Engineer: The surface to be covered is a patch of helices and loops, with both hydrophobic and charged side chains, on a protein-tyrosine-phosphatase from Paramecium.

Target sequence: MSQTLDAFSRSIVLTTIPLEDLKFVYSVPQIVDPDPITCIVEPTHEEGGIYVGGYEGAKDVDMLKRLKIRAVLTASQETAVQYSDLVVQFHHVVEAHDKDDYNILQFADQTFDFIERHRKHTNILVHCFLGISRSPTIVVAYLMRKYNLNMEKALWKLKSKRRQVNPNTGFLKQLLNYEKLLQQSQQQQQQQQQQQQQQQQYQQSQAKPKSIFKMVRQQAIPQTQMLPQSRILPMDSRLIMQKQPSQFMQPTYYK

Starting minibinder, 63 residues: SAKERMLAVAYRLAKLHPAEPDEDYIEAVAEALEKYVLKKGLSQEEADEIVKAFYELLEEFRQ

In silico complex, binder last:
């Protein structure tokens, strides 16, 4: 025990504080997390919205009901809330630590699949303790893959809505590496499509010119822009491991 | 004294959050405490002592 703490703690416990200091104490959760839940992607008629928040927002069952959030992705096991199935039907927890050297994107495919699956029917909350680093990183990775955004644009979309968003430096490096992986898959997909189009046009021109009425001029196929790679890593994008019954294992916490 | 009041503030902040250490949250609380202490006219040295006491109280409450 610190001797400094011992000397002060006995006196401090008995000290009354002015109301303004007490108001500061109870306002700190709002100062630190001024928006417990922030809408990052608005819901549409076709897909649910994506919300980012902290533990205070995840605990607020009345807010989850008002926002029609029935699926929750918890990016820190220590902040997992015990939900009634009547409120949150789908709950997935990943054990992510907010450390520069922690590999958070090991969860990229399973968290992508969770969000994609449940956005078809409900709004989604992705949260950690503060909604500053871990849960934003997961959502940035999702936006990069889903909407073909580079890391800077995806991160700005979060920061423009939730100013405190600030993934740690290690997570930012991982997101930049993820961007390269997505770009490589997109380039491979586009090259394959261009090769297939050129092969089809070559085969068609050889078969069709036998007609005496065919006045087809040979022309180069205009090089189309690269296709957005919405299905980057197509076999890995489905990562069926997201179908693990880990959501049902959450009720096994007996505290 | 103003320092004693800010130590009492630090104590109540630490007690308010006894269970959970997302380190990012605790750091943000410590920053808010530091700024509040400086706003009250205390020196940076005094603010550093008060933030140090906050972290020490957190460790005591976790045990």
């Amino acid at each position: 025990m610190s001797q400094t703490l011992d000397a002060f703690s006995r006196s401090i416990v008995l000290t009354t504080i002015p109301l303004e200091d007490l108001k500061f104490v109870y306002s700190v959760p709002q100062i630190v997390d001024p928006d417990p839940i922030t809408c990052i992607v608005e819901p549409t008629h076709e897909e649910g919205g994506i919300y980012v928040g902290g533990y205070e927002g995840a605990k607020d069952v009345d807010m989850l009901k008002r926002l029609k959030i029935r699926a929750v992705l918890t990016a820190s096991q220590e902040t997992a809330v015990q939900y009634s199935d009547l409120v949150v039907q789908f709950h997935h927890v990943v054990e992510a630590h907010d450390k520069d050297d922690y590999n958070i994107l090991q969860f990229a495919d399973q968290t992508f699949d969770f969000i994609e699956r449940h956005r078809k029917h409900t709004n989604i909350l992705v949260h950690c303790f503060l909604g500053i680093s871990r849960s934003p990183t997961i959502v940035v990775a999702y936006l990069m893959r889903k909407y073909n955004l580079n890391m800077e644009k995806a991160l700005w979309k979060l920061k423009s809505k939730r100013r405190q968003v600030n993934p740690n430096t290690g997570f930012l490096k991982q997101l930049l590496n993820y961007e390269k992986l997505l770009q490589q898959s997109q380039q491979q997909q586009q090259q394959q499509q261009q090769q297939q189009q050129q092969q089809q046009q070559y085969q068609q021109s050889q078969a069709k010119p036998k007609s005496i009425f065919k006045m087809v001029r040979q022309q180069a196929i205009p090089q189309t822009q690269m296709l957005p790679q919405s299905r980057i890593l197509p076999m890995d994008s489905r990562l069926i491991m997201q179908k693990q019954p880990s959501q049902f294992m959450q009720p096994t916490y007996y505290k | 004294s103003a320092k004693e009041r800010m130590l009492a503030v630090a104590y109540r902040l630490a007690k308010l959050h006894p269970a959970e250490p997302d380190e990012d949250y605790i750091e943000a609380v410590a920053e808010a405490l530091e700024k509040y202490v400086l706003k009250k006219g205390l020196s940076q040295e005094e603010a550093d002592e008060i933030v140090k006491a906050f972290y020490e109280l957190l460790e005591e409450f976790r045990q």

Analyst: Every structure and binding change here is computed, with nothing measured at the bench.

Engineer: Take the starting design as the incumbent. How does the binder mutation K40R affect affinity?

Analyst: K40, in helix 2, has no assignable partner, because the starting design has no reliable placement on the target. There is no discernible effect on predicted affinity. Arginine keeps the positive charge, and the placement stays uncertain.

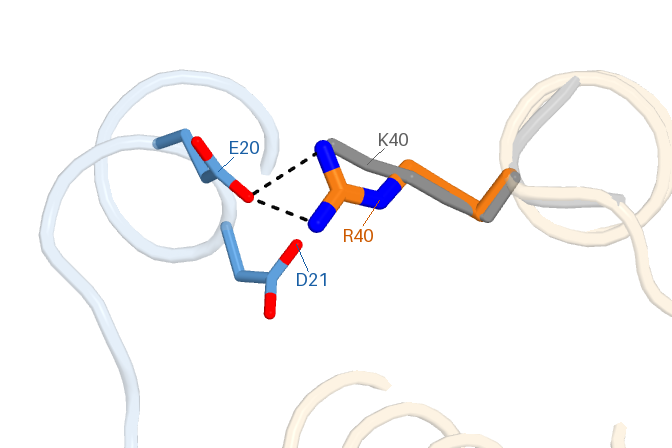
K40R near target E20 and D21, with the old binder laid onto the new pose, the old side chain gray, the new one orange and target residues blue. Throughout, dashed lines are the polar contacts of just the one model drawn; the discussion ignores those that don't recur across predictions.

Engineer: Any binding benefit from R12L with Y25F?

Analyst: R12 in helix 1 and Y25 in helix 2 have no established contacts. No benefit is predicted, and no harm. L12 meets target I17 and V25, and F25 meets target V32 and R163, but these contacts bring no evident advantage.

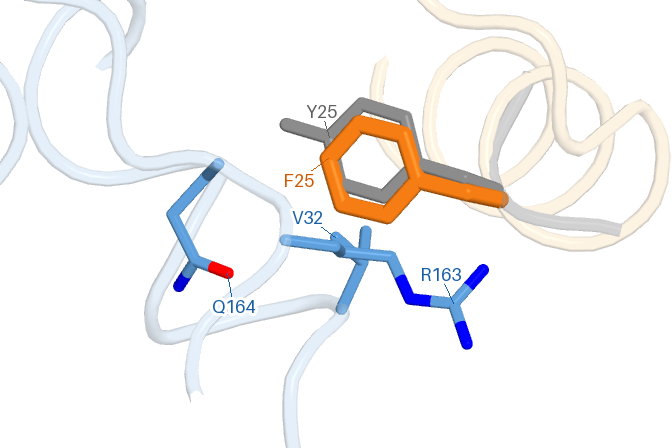
Y25F in overlay, with target V32, R163 and Q164.

Engineer: Do A32S, L38K and Y55R strengthen the binder's hold?

Analyst: A32 and L38 lie in helix 2 and Y55 in helix 3, their partners unknown. No, modelled binding stays roughly where it was. S32 rests against target F24, while K38 and R55 find no consistent partner, which may be why their charges add nothing.

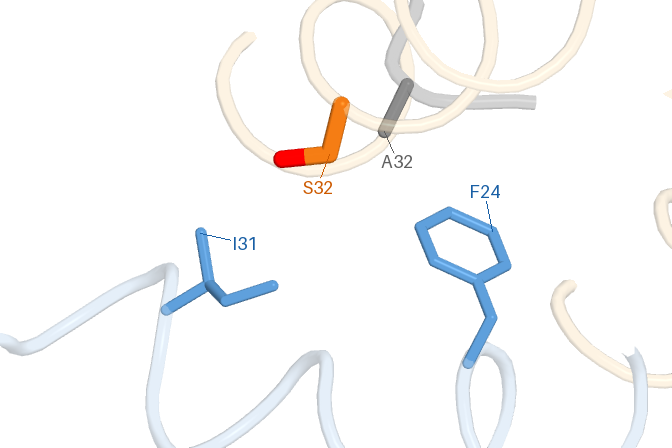
A32S with target F24 and I31.

Engineer: Evaluate the effect of D22L on affinity.

Analyst: D22 is a loop residue without defined contacts. Predicted affinity decreases. The mutant has no dependable placement, so contacts cannot explain this, though an exposed loop may prefer aspartate to a greasy leucine.

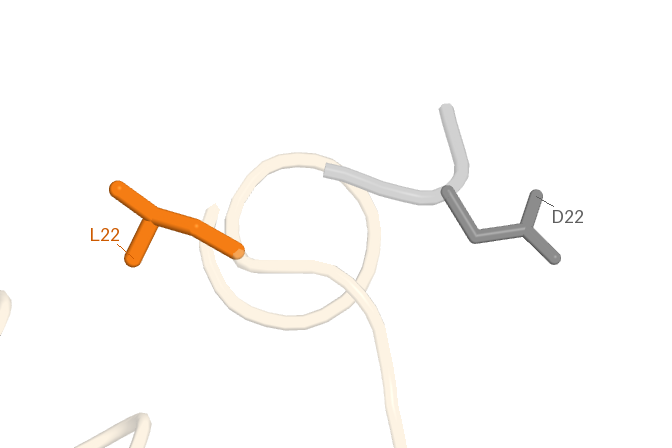
D22L in overlay, with no target residue close enough to draw.

Engineer: Is anything gained from A8T, L16W and E20Y?

Analyst: A8 and L16 are in helix 1 and E20 is in a loop, none with a known partner. Nothing is; the set is a predicted liability. The binding mode stays unresolved, and no single mutation can be blamed.

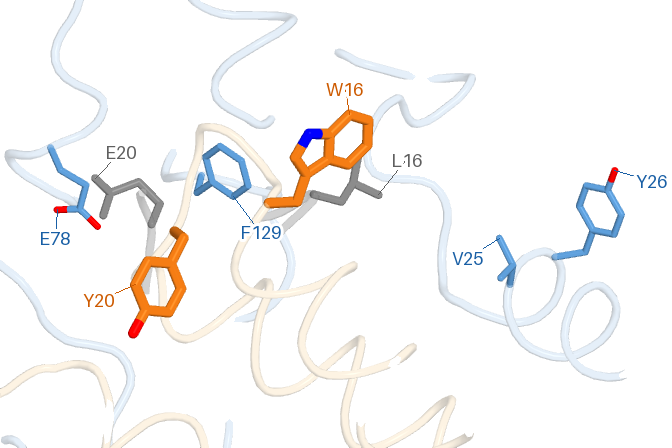
L16W and E20Y with target V25, Y26, E78 and F129.

Engineer: Do D22V and E60F tighten binding?

Analyst: Neither loop residue D22 nor E60 in helix 3 has reliable contacts. No, binding is predicted to weaken, and the placement remains doubtful. A hydrophobic residue at 22 may again be costly, though E60F could contribute.

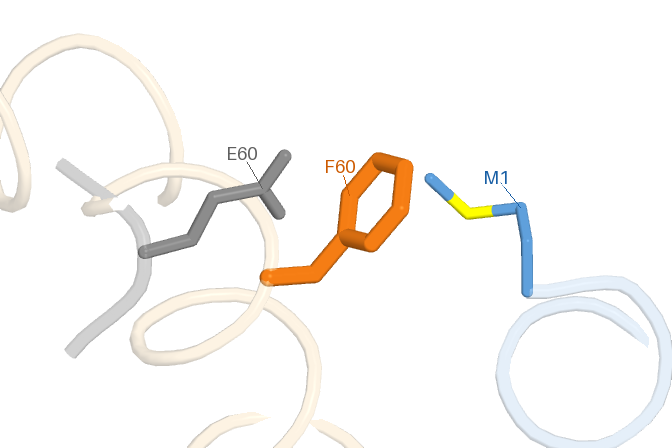
E60F in overlay, with target M1.

Engineer: What do A28R, A32F and E60M do to affinity?

Analyst: The alanines are in helix 2 and, like E60, lack assigned partners. Computed affinity shows no discernible change. R28 lies against target V32, F32 against target F24, I31 and V32, and M60 grazes target L5. A phenyl ring should suit that hydrophobic patch, so the contacts leave the flat result unexplained.

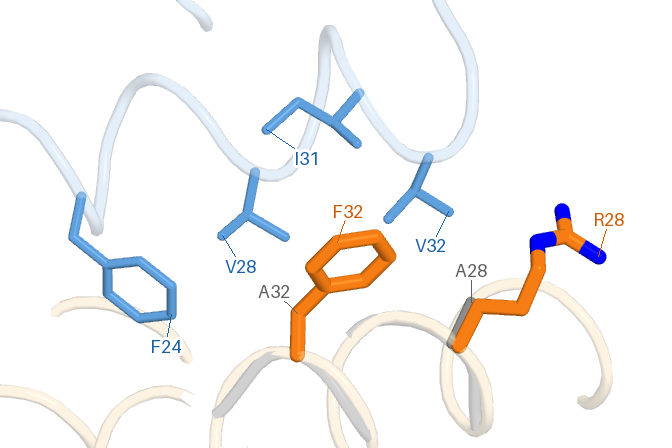
A32F and A28R in overlay, with target F24, V28, I31 and V32.

Engineer: Any benefit from Y11F, L13P and D22E?

Analyst: Y11 and L13 in helix 1 and D22 in its loop have undetermined contacts. None; the mutant is expected to bind worse. It finds no clear position on the target. Proline lacks a backbone hydrogen-bond donor and may disturb the helix, but its effect is not isolated.

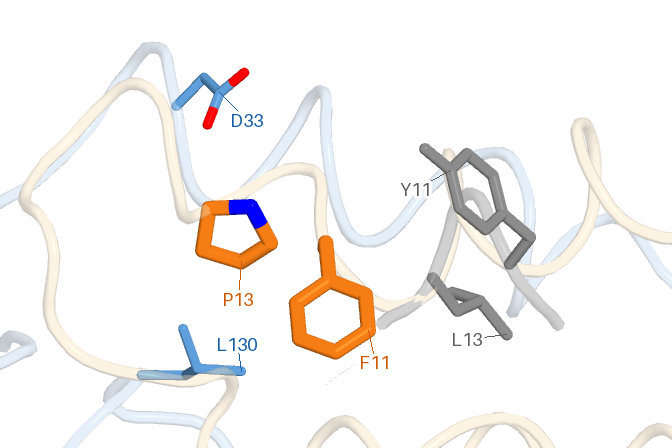
Y11F and L13P in overlay, with target D33 and L130.

Engineer: Does the binder hold on better with R5I, V9M and L13Y?

Analyst: All three sit in helix 1, with no trustworthy contacts beforehand. No, the predicted hold gets weaker. The helix gains hydrophobic bulk without settling on the target, and the cause is unclear.

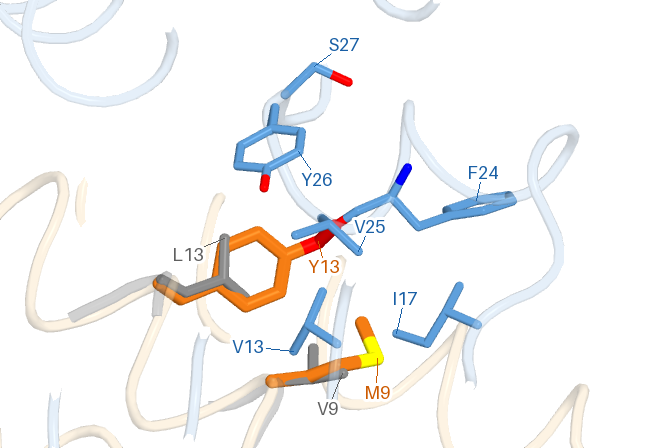
V9M and L13Y in overlay, with target V13, I17 and F24 through S27.

Engineer: Evaluate L13H, Y25Q and E60K together.

Analyst: That changes one residue per helix, each without a defined partner. Modelled affinity falls, and the pose stays uncertain. More polar side chains at 13 and 25 might remove useful packing surface, but the charge reversal at 60 confounds that reading.

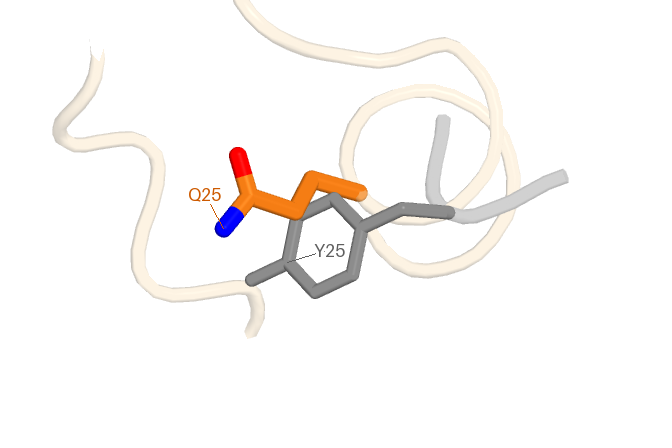
Y25Q in overlay, with no target residue within drawing distance.

Engineer: Would binding benefit from R5H, E20F and L33Y?

Analyst: These lie in helix 1, a loop and helix 2 respectively, their target neighbours unknown. No, they are a predicted liability. No reliable contacts emerge to explain it, and the starting design remains the incumbent.

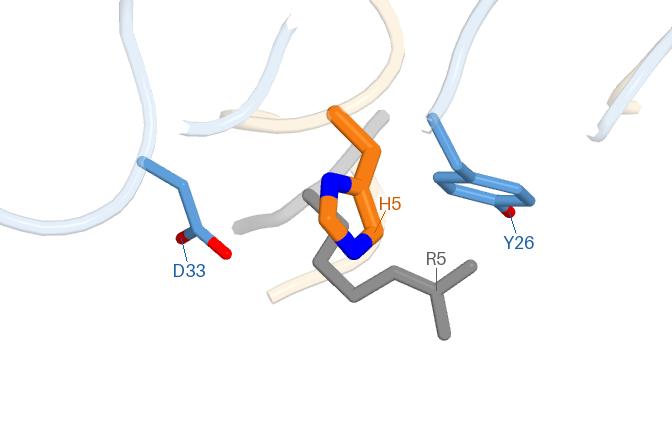
R5H in overlay, with target Y26 and D33.

Engineer: Do Y11W and L16M strengthen the hold?

Analyst: Both old residues are in helix 1, without settled contacts. Yes, predicted binding strengthens, and this mutant becomes the incumbent. W11 lies against target S9, R10 and V13, and M16 against target P29. The broad indole and flexible methionine plausibly help seat the helix, though their shares cannot be separated.

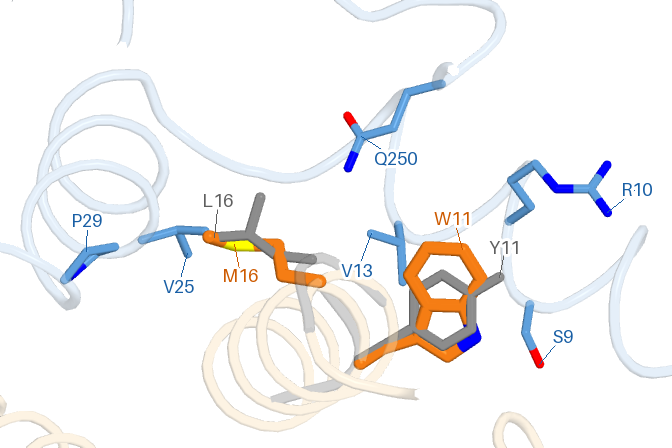
Y11W and L16M in overlay, with target S9, R10, V13, V25, P29 and Q250.

Engineer: On that background, how do A8F, K15M and H17T affect affinity?

Analyst: In helix 1, A8 touches target V13, while K15 and the loop residue H17 have no steady partner. Predicted affinity increases greatly, and all three carry forward.

The binder shifts. Its F8 packs against target I12, I17 and T169, and M15 against target E152, L155 and L172. M15 and T17 both make backbone hydrogen bonds to target K159. Binder W11 trades target V13 for L172 and L176, and L7 gains the target's own F8, while V9 loses target V25 and R12 loses target I17. Larger nonpolar side chains probably help helix 1 bridge two target regions, but the credit belongs to the set.

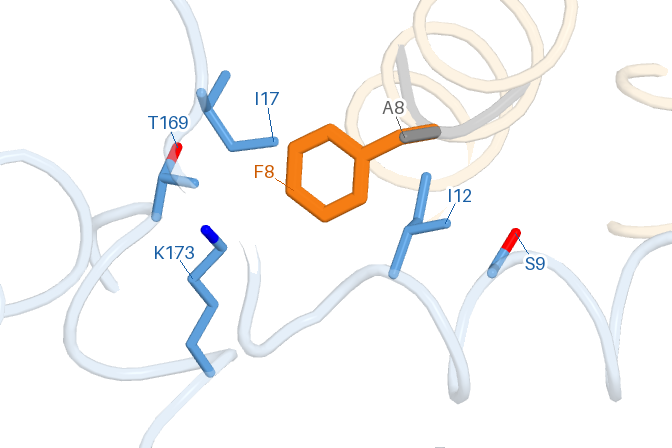
A8F in overlay, with target S9, I12, I17, T169 and K173.

Engineer: Any binding benefit from R5Q?

Analyst: R5, in helix 1, leans on target P18. Yes, there is a predicted benefit, giving a new incumbent. Q5 only brushes target P18 and D21. Elsewhere, binder K40 gains a salt bridge with target D21, binder P18 meets target R163, and E60 meets target T4, while M15 loses target L172. The shorter, neutral side chain may let the binder settle and leave D21 available to K40.

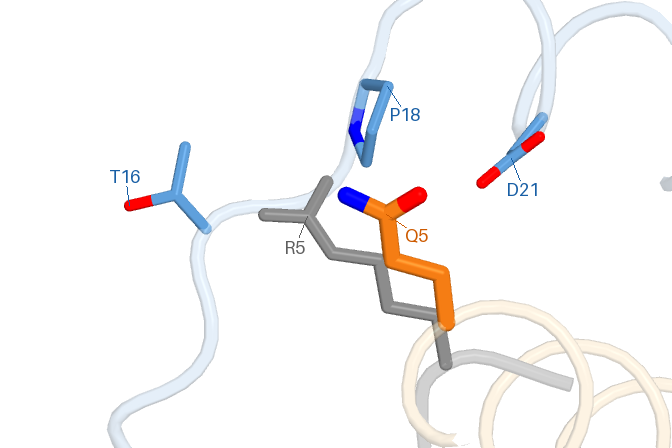
R5Q with target T16, P18 and D21.

Engineer: Do P18S, A28R and L57F make the binder grip more firmly?

Analyst: Binder P18, in a loop, touches target I31 and R163. A28 in helix 2 has no lasting contact, and L57 in helix 3 touches target L5. Yes, modelled binding strengthens, and the mutations are kept.

S18 retains target R163, R28 finds no steady partner, and F57 meets target M1. Binder F8 and W11 also reach M1, with F8 exchanging target I12 and I17 for V13, while L7 loses target F8. An aromatic cluster around that methionine may explain the gain, although no mutant isolates L57F.

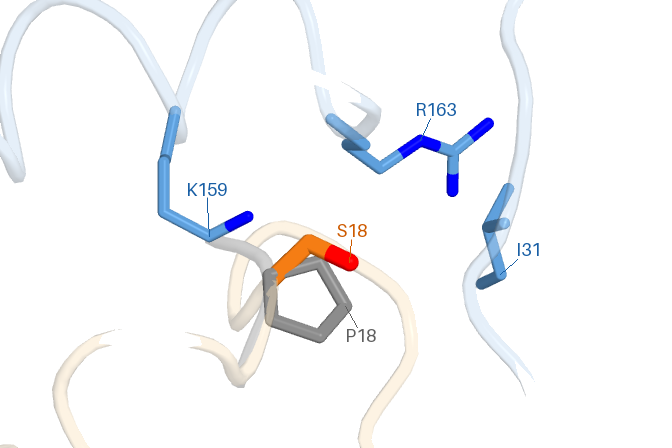
P18S with target I31, K159 and R163.

Engineer: Which design is best overall?

Analyst: This last incumbent, carrying R5Q, A8F, Y11W, K15M, L16M, H17T, P18S, A28R and L57F. It has a confidently modelled interface and is predicted to bind far better than the start.

Final sequence: SAKEQMLFVAWRLAMMTSAEPDEDYIERVAEALEKYVLKKGLSQEEADEIVKAFYEFLEEFRQ

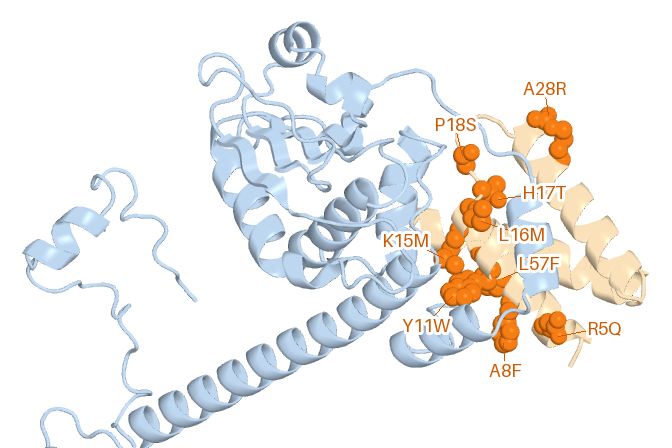
The whole final complex, with the target pale blue, the binder pale orange and side chains that differ from the start as orange spheres.

Engineer: What does this target want from a binder?

Analyst: The predictions favor a largely hydrophobic face on helix 1. Aromatics at 8 and 11 cover target M1 and V13, with W11 also hydrogen-bonding to target E152. Flexible M15 meets target M151 and E152, and M16 meets target V25, Y26 and Q30. Aliphatic V9 and L13 join V29, A32 and L33 of helix 2 over target F24, V25 and V28. From helix 3, the rings of F57 and F61 reach target M1 and W156 respectively.

They also favor polar partners around that core. Neutral Q5 and Y36 hydrogen-bond to target D21, K40 pairs with target E20 and D21, R12 bonds to target Y26, and E60 bonds to the target's N-terminus.

They disfavor leucine at binder position 22, and prefer glutamine to arginine at 5 in the seated binder. More tentatively, since these mutations come in groups, they argue against other replacements of D22, aromatics at loop position 20, and proline, tyrosine or histidine in place of L13.